Redesigning a 64-residue minibinder against ferredoxin:thioredoxin reductase, edit by edit

The target is a ferredoxin:thioredoxin reductase from the Asgard group, possibly just one domain of it. Enzymes of this family use an iron-sulfur cluster to pass electrons from ferredoxin to thioredoxin. Structures and outcomes alike were computed, the outcomes from how a structure prediction model rated each interface, and nothing here was measured.

Target sequence: MKEKTAEDVSKYVKQVADKRGWILHPNDDGTLDMLVDGLKDYYNRVGYFNCPCRDSYEDMKFDRDIMCPCDYAQPDIDEFGRCYCALFLDPDFDFKVEIEMIPERRPEEKW

Starting binder: QLKQLRRALRHQLEFILKMLKAVKKQIKKNGITAEQASKSYLGVIAQQMIKRFIKILKKFLKMQ

Modelled complex:
């Protein structure tokens, strides 16, 4: 299996955002870099992209709903303007508003 | 399964610690307070992950 670089992962997340009509975190505080690093490390260890902000079983059969982009990203963006890890955001997201934690949308029985 | 879950929890904790280190670096670099950093994106995301991690850990300990 060929390891992915941070550049490979950055291209992937940009393609996802473009396809879905989302934007990426602007990386003004290093958030995007951290999330990309988390996606890269997980991929190179496990073999697929997974939400960097959630624990996982490291088994695709149990993690399919939280593979990045996760099943919860669009509903969270619709309701709160951002996905759980803040990798993907609504194009009109207002970065001037103080951010708050958002609730976990993944059903607890899957954790 | 228990061994796999332990390993997964360890990797998640390592990422949380990486985020907290990044928050600490922002405090020093930008001369902001810990309270101000806790309201940044890195700070808020780290808190979200910690809250979730604690819930998972409690469930894991109940399985013992």
């Amino acid at each position: 299996m060929k390891e992915k670089t941070a550049e490979d992962v950055s291209k992937y997340v940009k393609q996802v955002a473009d396809k879905r009509g989302w934007i990426l975190h602007p990386n003004d505080d290093g958030t995007l870099d951290m999330l990309v690093d988390g996606l890269k490390d997980y991929y190179n260890r496990v073999g697929y992209f997974n939400c960097p902000c959630r624990d996982s079983y490291e088994d695709m059969k149990f993690d399919r709903d939280i593979m990045c982009p996760c099943d919860y990203a669009q509903p969270d963006i619709d309701e709160f303007g951002r996905c759980y890890c803040a990798l993907f955001l609504d194009p009109d997201f207002d970065f001037k508003v103080e951010i708050e934690m958002i609730p976990e949308r993944r059903p607890e029985e899957k954790w | 399964q228990l061994k796999q879950l332990r390993r997964a929890l360890r990797h998640q904790l390592e990422f949380i610690l990486k985020m907290l280190k990044a928050v600490k670096k922002q405090i020093k670099k930008n001369g902001i307070t810990a309270e101000q950093a806790s309201k940044s994106y890195l700070g808020v995301i780290a808190q979200q992950m910690i809250k979730r991690f604690i819930k998972i850990l409690k469930k894991f300990l109940k399985m013992q």

The site combines a helical patch around M34, D37 and D41, a loop running from C51 to D59, and a groove lined by H25, A86, F93, F95 and I99. The binder is helical and meets it mainly with helix 1 (Q4 to Q26) and helix 3 (Y41 to K59). Every edit below is in the binder, and each trial is compared with the current lead.

Trial 1. The edit was Q12K, in helix 1. Q12 lay against the target's D55. For Q12K, predicted binding to the target was higher, so it became the current lead. K12 kept D55 and added side-chain H-bonds to the backbone of P52 and R54. A likely reason is that a positive charge suits a spot beside an acidic residue.

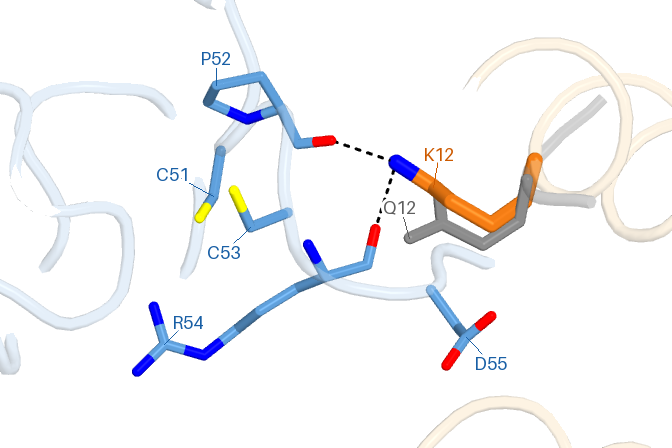
Close-up of Q12K, with target residues C51, P52, C53, R54 and D55. Here and below, any dashes link polar atoms that lie close in one sampled model; the text counts only contacts that most of the models share.

Trial 2. The edit was F15H, in the middle of helix 1. F15 sat against the target's M34, G38 and P52. Mutant F15H was modelled, and target binding was predicted to be diminished; the lead stayed as it was. H15 held on to M34 alone. Histidine's smaller, more polar ring probably covers this greasy patch less well.

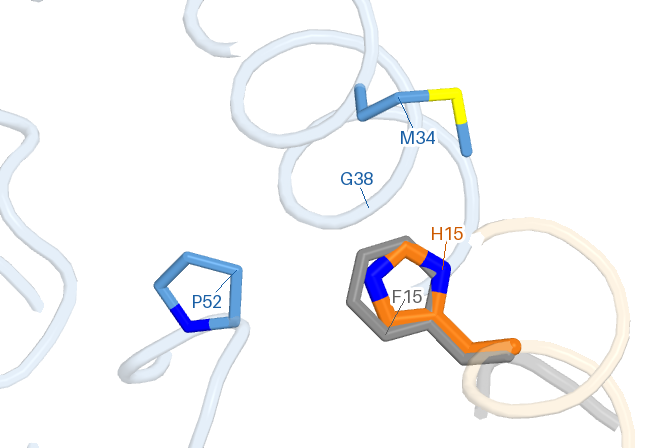
Close-up of F15H, with target residues M34, G38 and P52.

Trial 3. The edit was F53N, in helix 3. F53 only grazed the target's D55. The complex with the F53N variant was predicted to bind less tightly than the current lead, which was kept. N53 grazed D55 in the same way. Elsewhere, R7 gained a salt bridge with E58, while L5 lost Y57 and H11 lost its H-bond to R45. The contacts don't clearly explain the drop.

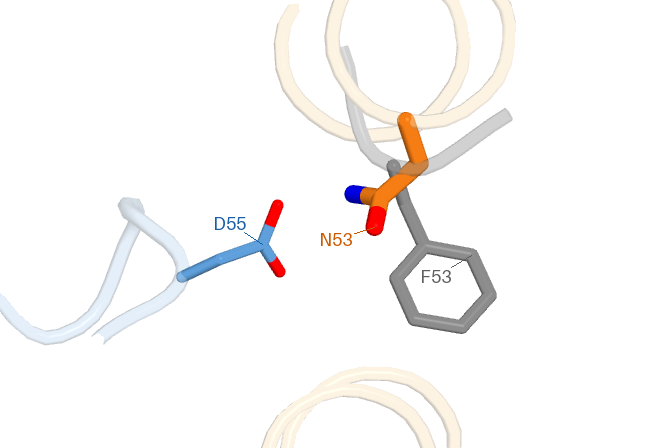
Close-up of F53N, with target residue D55.

Trial 4. Two edits came together, K12R in helix 1 and Y41R at the start of helix 3. K12 had the contacts described in trial 1, and Y41 lay against the target's H25, A86, F93, F95 and I99. The double variant was predicted to be affinity-preserving, and the lead did not change. R12 reproduced K12's contacts. R41 gave up A86, F93 and F95 but formed salt bridges with D28 and D29 and an H-bond to H25. Perhaps the new charge pairs offset the lost aromatic contact.

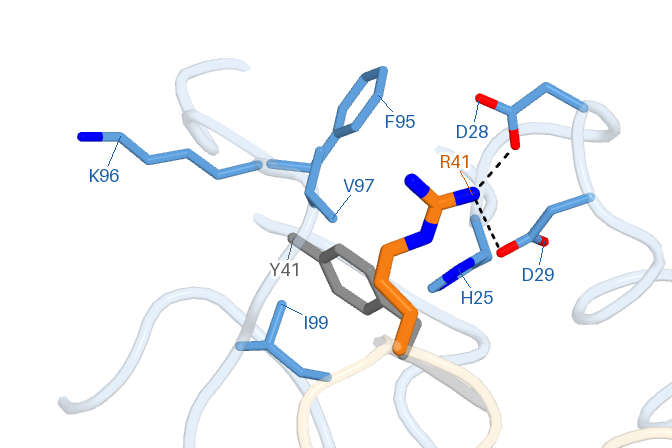
Close-up of Y41R, with target residues H25, D28, D29, F95, K96, V97 and I99.

Trial 5. The edit was V44Y, in helix 3. V44 rested on the target's I99, E100 and M101. In the prediction, the V44Y binder underperformed the current lead and was dropped. Y44 gained a side-chain H-bond to the backbone of I99 and kept I99 and M101, but K39 lost its salt bridge with E98 and Q48 its H-bond to R82. The bulkier side chain may have disturbed its neighbors.

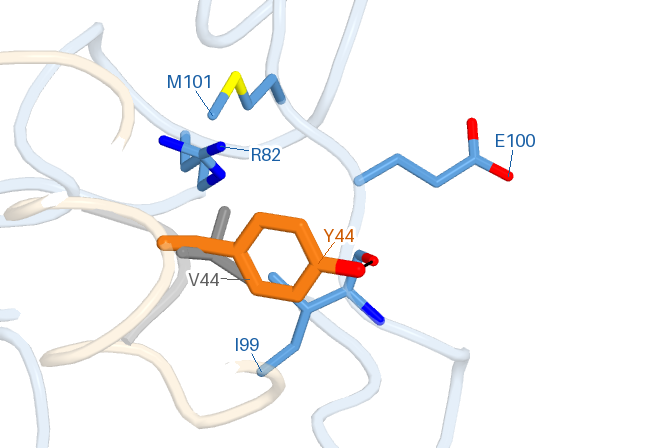
Close-up of V44Y, with target residues R82, I99, E100 and M101.

Trial 6. The edit was Q26E, near the end of helix 1. Q26 touched the target's D29 and made a side-chain H-bond to its backbone. Q26E was predicted to leave binding to the target unchanged, and the lead stood. E26 still touched D29 but without the H-bond. That bond seems to have counted for little, even with a negative charge now near an aspartate.

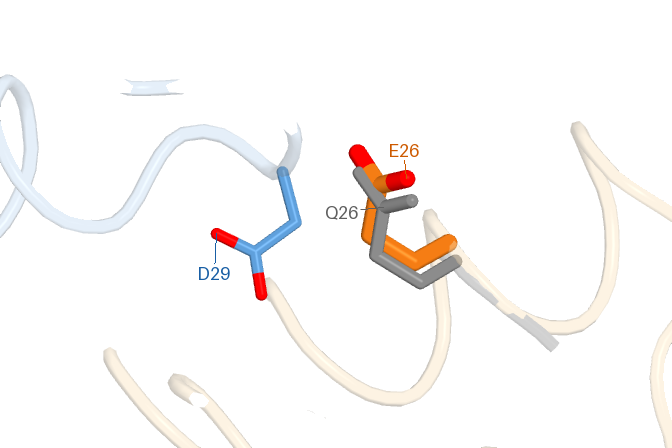
Close-up of Q26E, with target residue D29.

Trial 7. The edit was H11Y, in helix 1. H11 lay against the target's R45 and H-bonded to it. For H11Y, predicted binding was steady, and the lead was retained. Y11 kept the contact with R45 but not the H-bond. Tyrosine's larger aromatic ring may have made up for that loss.

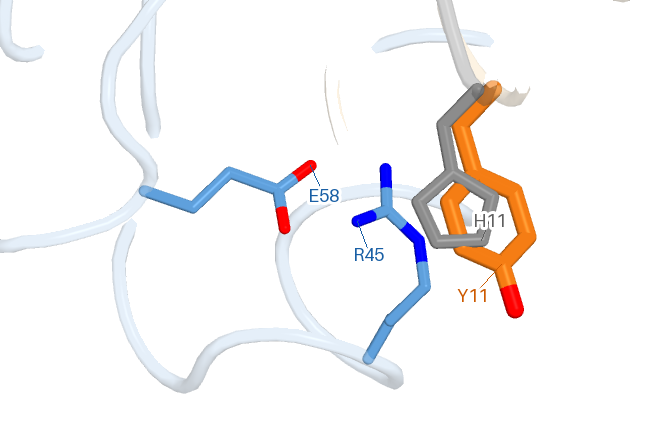
Close-up of H11Y, with target residues R45 and E58.

Trial 8. The edit was Y41W, in helix 3. As the lead still carried Y41, the starting contacts were those with the target's H25, A86, F93, F95 and I99. Mutant Y41W was modelled, and target binding was predicted to be enhanced, making it the new lead. W41 kept all five contacts and added T31 and R82, although K39 lost its salt bridge with E98. The larger aromatic surface probably fills this groove better.

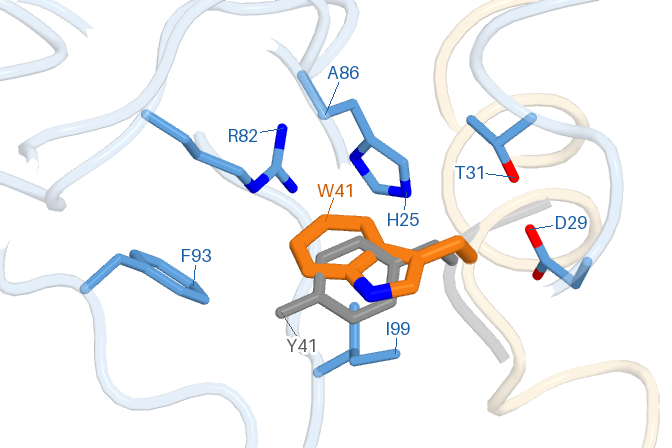
Close-up of Y41W, with target residues H25, D29, T31, R82, A86, F93 and I99.

Trial 9. Two edits came together, L5Q and K18F, both in helix 1. L5 sat on the target's Y57; K18 touched M34 and made salt bridges with D37 and D41. The complex with this double variant was predicted to bind far less tightly than the current lead, which was kept. Q5 only skimmed Y57, and F18 kept M34 but lost both salt bridges. Losing a positive charge beside two aspartates is a plausible cause, but the edits can't be separated.

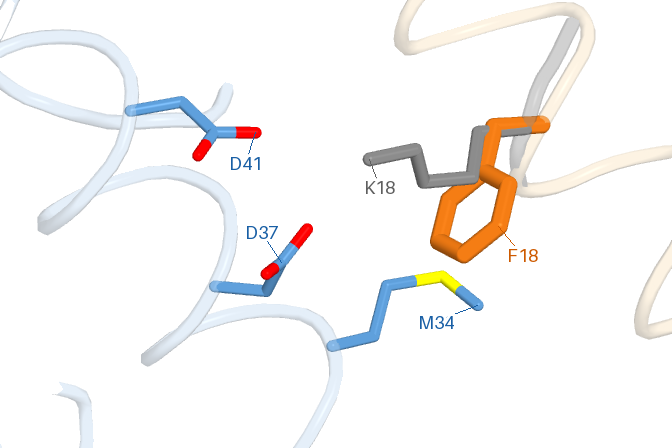
Close-up of K18F, with target residues M34, D37 and D41.

Trial 10. Two edits came together, K12Q and W41F. K12 touched D55 and H-bonded to the backbone of P52 and R54; W41 filled the groove from H25 to I99. The pair was predicted to be affinity-lowering, and the lead held. Q12 lost both backbone H-bonds, while F41 lost only T31. Both changes reversed features of earlier gains, a charge and a wide ring, but their shares are unknown.

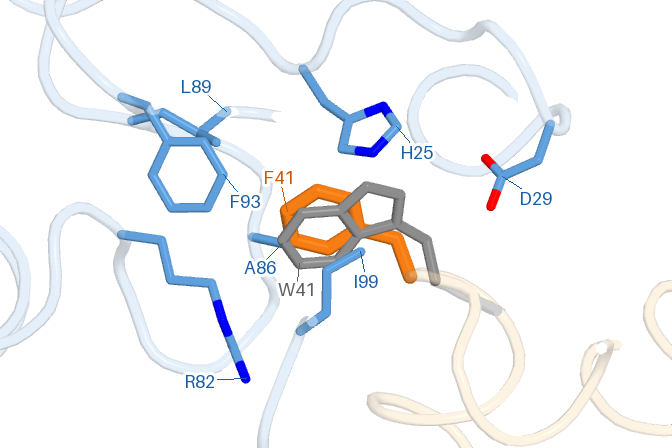
Close-up of W41F, with target residues H25, D29, R82, A86, L89, F93 and I99.

Trial 11. The edit was F15Y, in helix 1. F15 rested on the target's M34, G38 and P52. The F15Y binder was predicted to perform like the current lead, which stayed unchanged. Y15 kept all three contacts and added a side-chain H-bond to the backbone of M34, while K59 lost its contacts with W111. Keeping a large aromatic ring here appears to be enough.

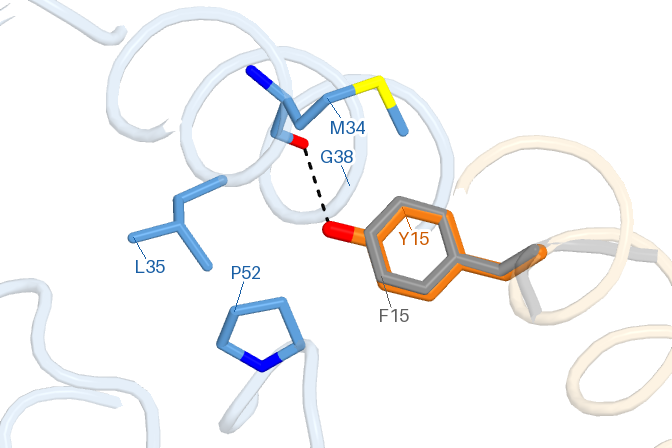
Close-up of F15Y, with target residues M34, L35, G38 and P52.

Trial 12. Two edits came together, A22R in helix 1 and F53E in helix 3. A22 brushed the target's M34, and F53 brushed D55. The pair was predicted to weaken binding to the target strongly, and the lead remained. R22 reached G30 and M34, whereas E53 placed a negative charge near D55. That repulsion may have contributed, though the two edits weren't tested apart.

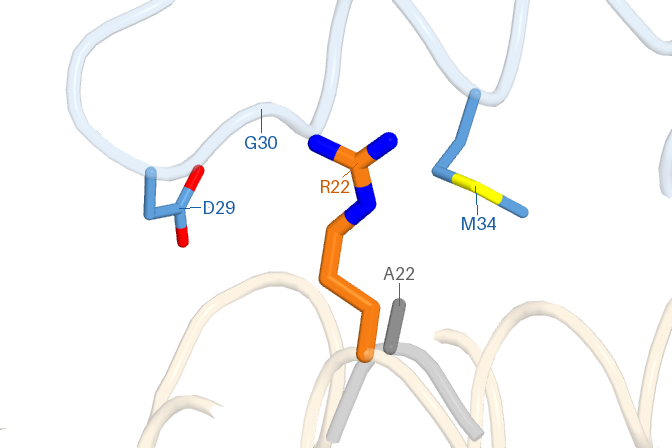
Close-up of A22R, with target residues D29, G30 and M34.

Trial 13. The edit was W41R. W41 lay against the target's H25, T31, R82, A86, F93, F95 and I99. For W41R, predicted binding was lower, and the lead was kept. R41 touched only H25 and I99, with an H-bond to H25 and salt bridges to D28 and D29. Arginine had held level with tyrosine in trial 4, so its charge pairs probably can't replace tryptophan's broader contact.

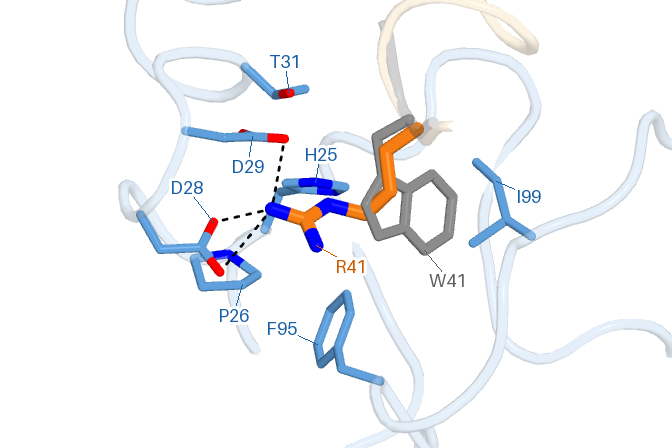
Close-up of W41R, with target residues H25, P26, D28, D29, T31, F95 and I99.

Trial 14. Two edits came together, F15I and W41Q. F15 covered the target's M34, G38 and P52, and W41 filled the groove. In this double mutant, target binding was predicted to be greatly diminished, and the lead stood. I15 merely grazed P52, and Q41 kept only H25, A86 and I99. Two aromatic rings were lost at once, which likely explains the size of the drop, but not how it divides.

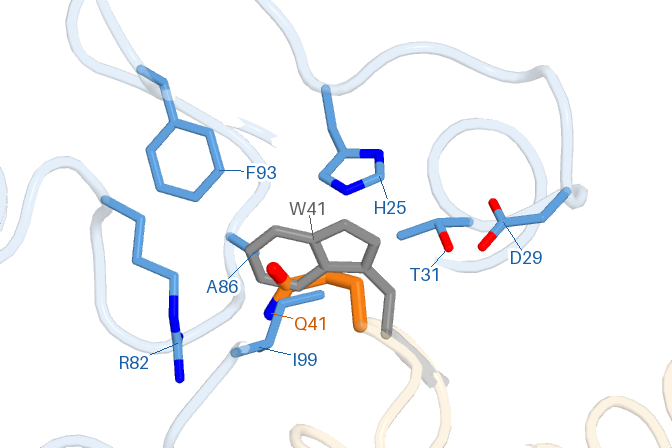
Close-up of W41Q, with target residues H25, D29, T31, R82, A86, F93 and I99.

Trial 15. Two edits came together, M19W in helix 1 and R52Q in helix 3. M19 just brushed the target's M34; R52 touched E104 and made a salt bridge with E108. The complex with this double variant was predicted to bind more tightly than the current lead, and it took over as lead. W19 covered T31, M34 and L35. Q52 lost the salt bridge but H-bonded to Y84, E104 and the backbone of D55, and touched R54 and W111. Added aromatic surface and more H-bonds may both have helped; neither can be credited alone.

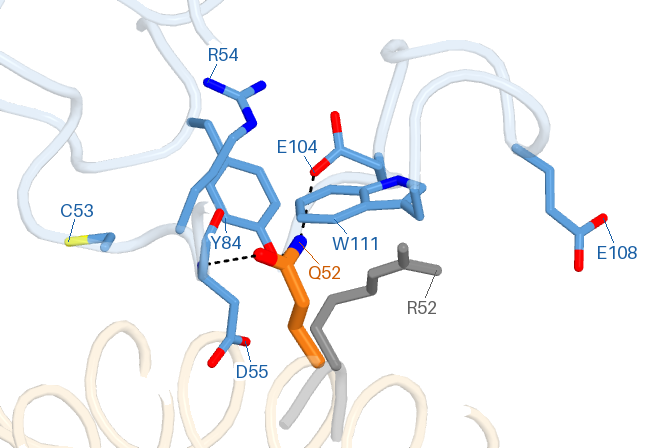
Close-up of R52Q, with target residues C53, R54, D55, Y84, E104, E108 and W111.

Trial 16. The edit was Q1N, in the loop before helix 1. Q1 made slight contact with the target's Y57 and F62. Variant Q1N was predicted to be affinity-preserving, and the lead did not change. N1 had no lasting contact with the target. So little was touched beforehand that there was probably little to lose.

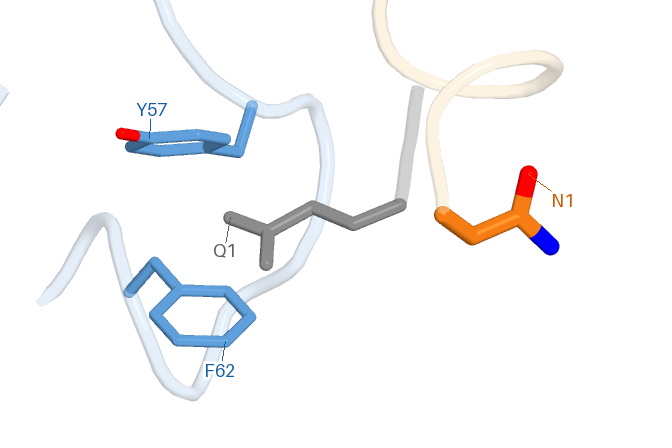
Close-up of Q1N, with target residues Y57 and F62.

Trial 17. The edit was F53V, in helix 3. F53 made only marginal contact with the target's D55. In the prediction, the F53V binder fell far short of the current lead, which was kept. V53 touched D55 just as lightly; K55 and K59 gained W111, while Q4 and H11 lost H-bonds to E58. These shifts don't account for so large a drop. The ring may matter inside the binder itself, but that is a guess.

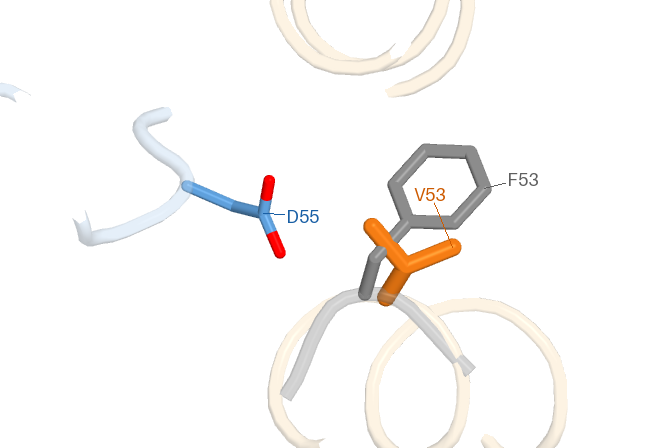
Close-up of F53V, with target residue D55.

The overall best was therefore the lead from trial 15, carrying Q12K, M19W, Y41W and R52Q. It was predicted to bind far better than the starting design.

Final binder: QLKQLRRALRHKLEFILKWLKAVKKQIKKNGITAEQASKSWLGVIAQQMIKQFIKILKKFLKMQ

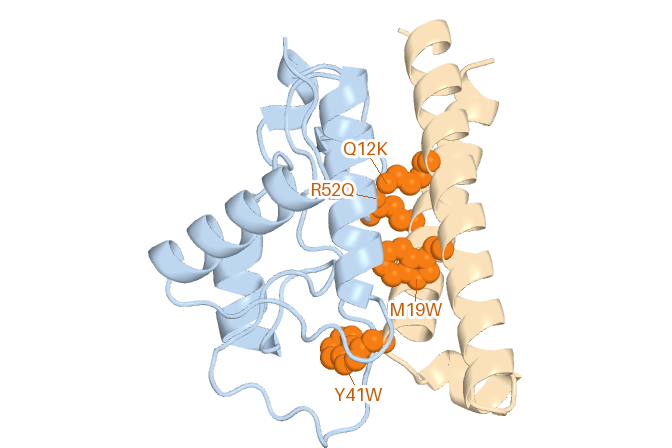
The whole final complex, with the target pale blue, the binder pale orange and the side chains that differ from the start as orange spheres.

What does this target want from a binder? The predictions favor a broad aromatic at position 41, in the groove between H25 and I99. Tryptophan beat both tyrosine and arginine there. Position 15 also favors a large aromatic ring over M34, G38 and P52: phenylalanine and tyrosine were level, and histidine was worse. Position 12 favors a positive charge beside D55, with lysine better than glutamine. Lysine at 18 faces D37 and D41, and replacing it looks risky, though it was only changed alongside L5. Tryptophan at 19 and glutamine at 52 are favored as a pair, their separate worth unknown. Position 44 favors compact valine over tyrosine. Phenylalanine at 53 is best left alone, since every replacement tried was predicted to be worse, even though it hardly meets the target. Positions 1, 11 and 26 tolerated the single changes tried. In short, the predictions advise against trading the rings at 15 and 41 for small or polar side chains, and against judging a residue by its target contacts alone.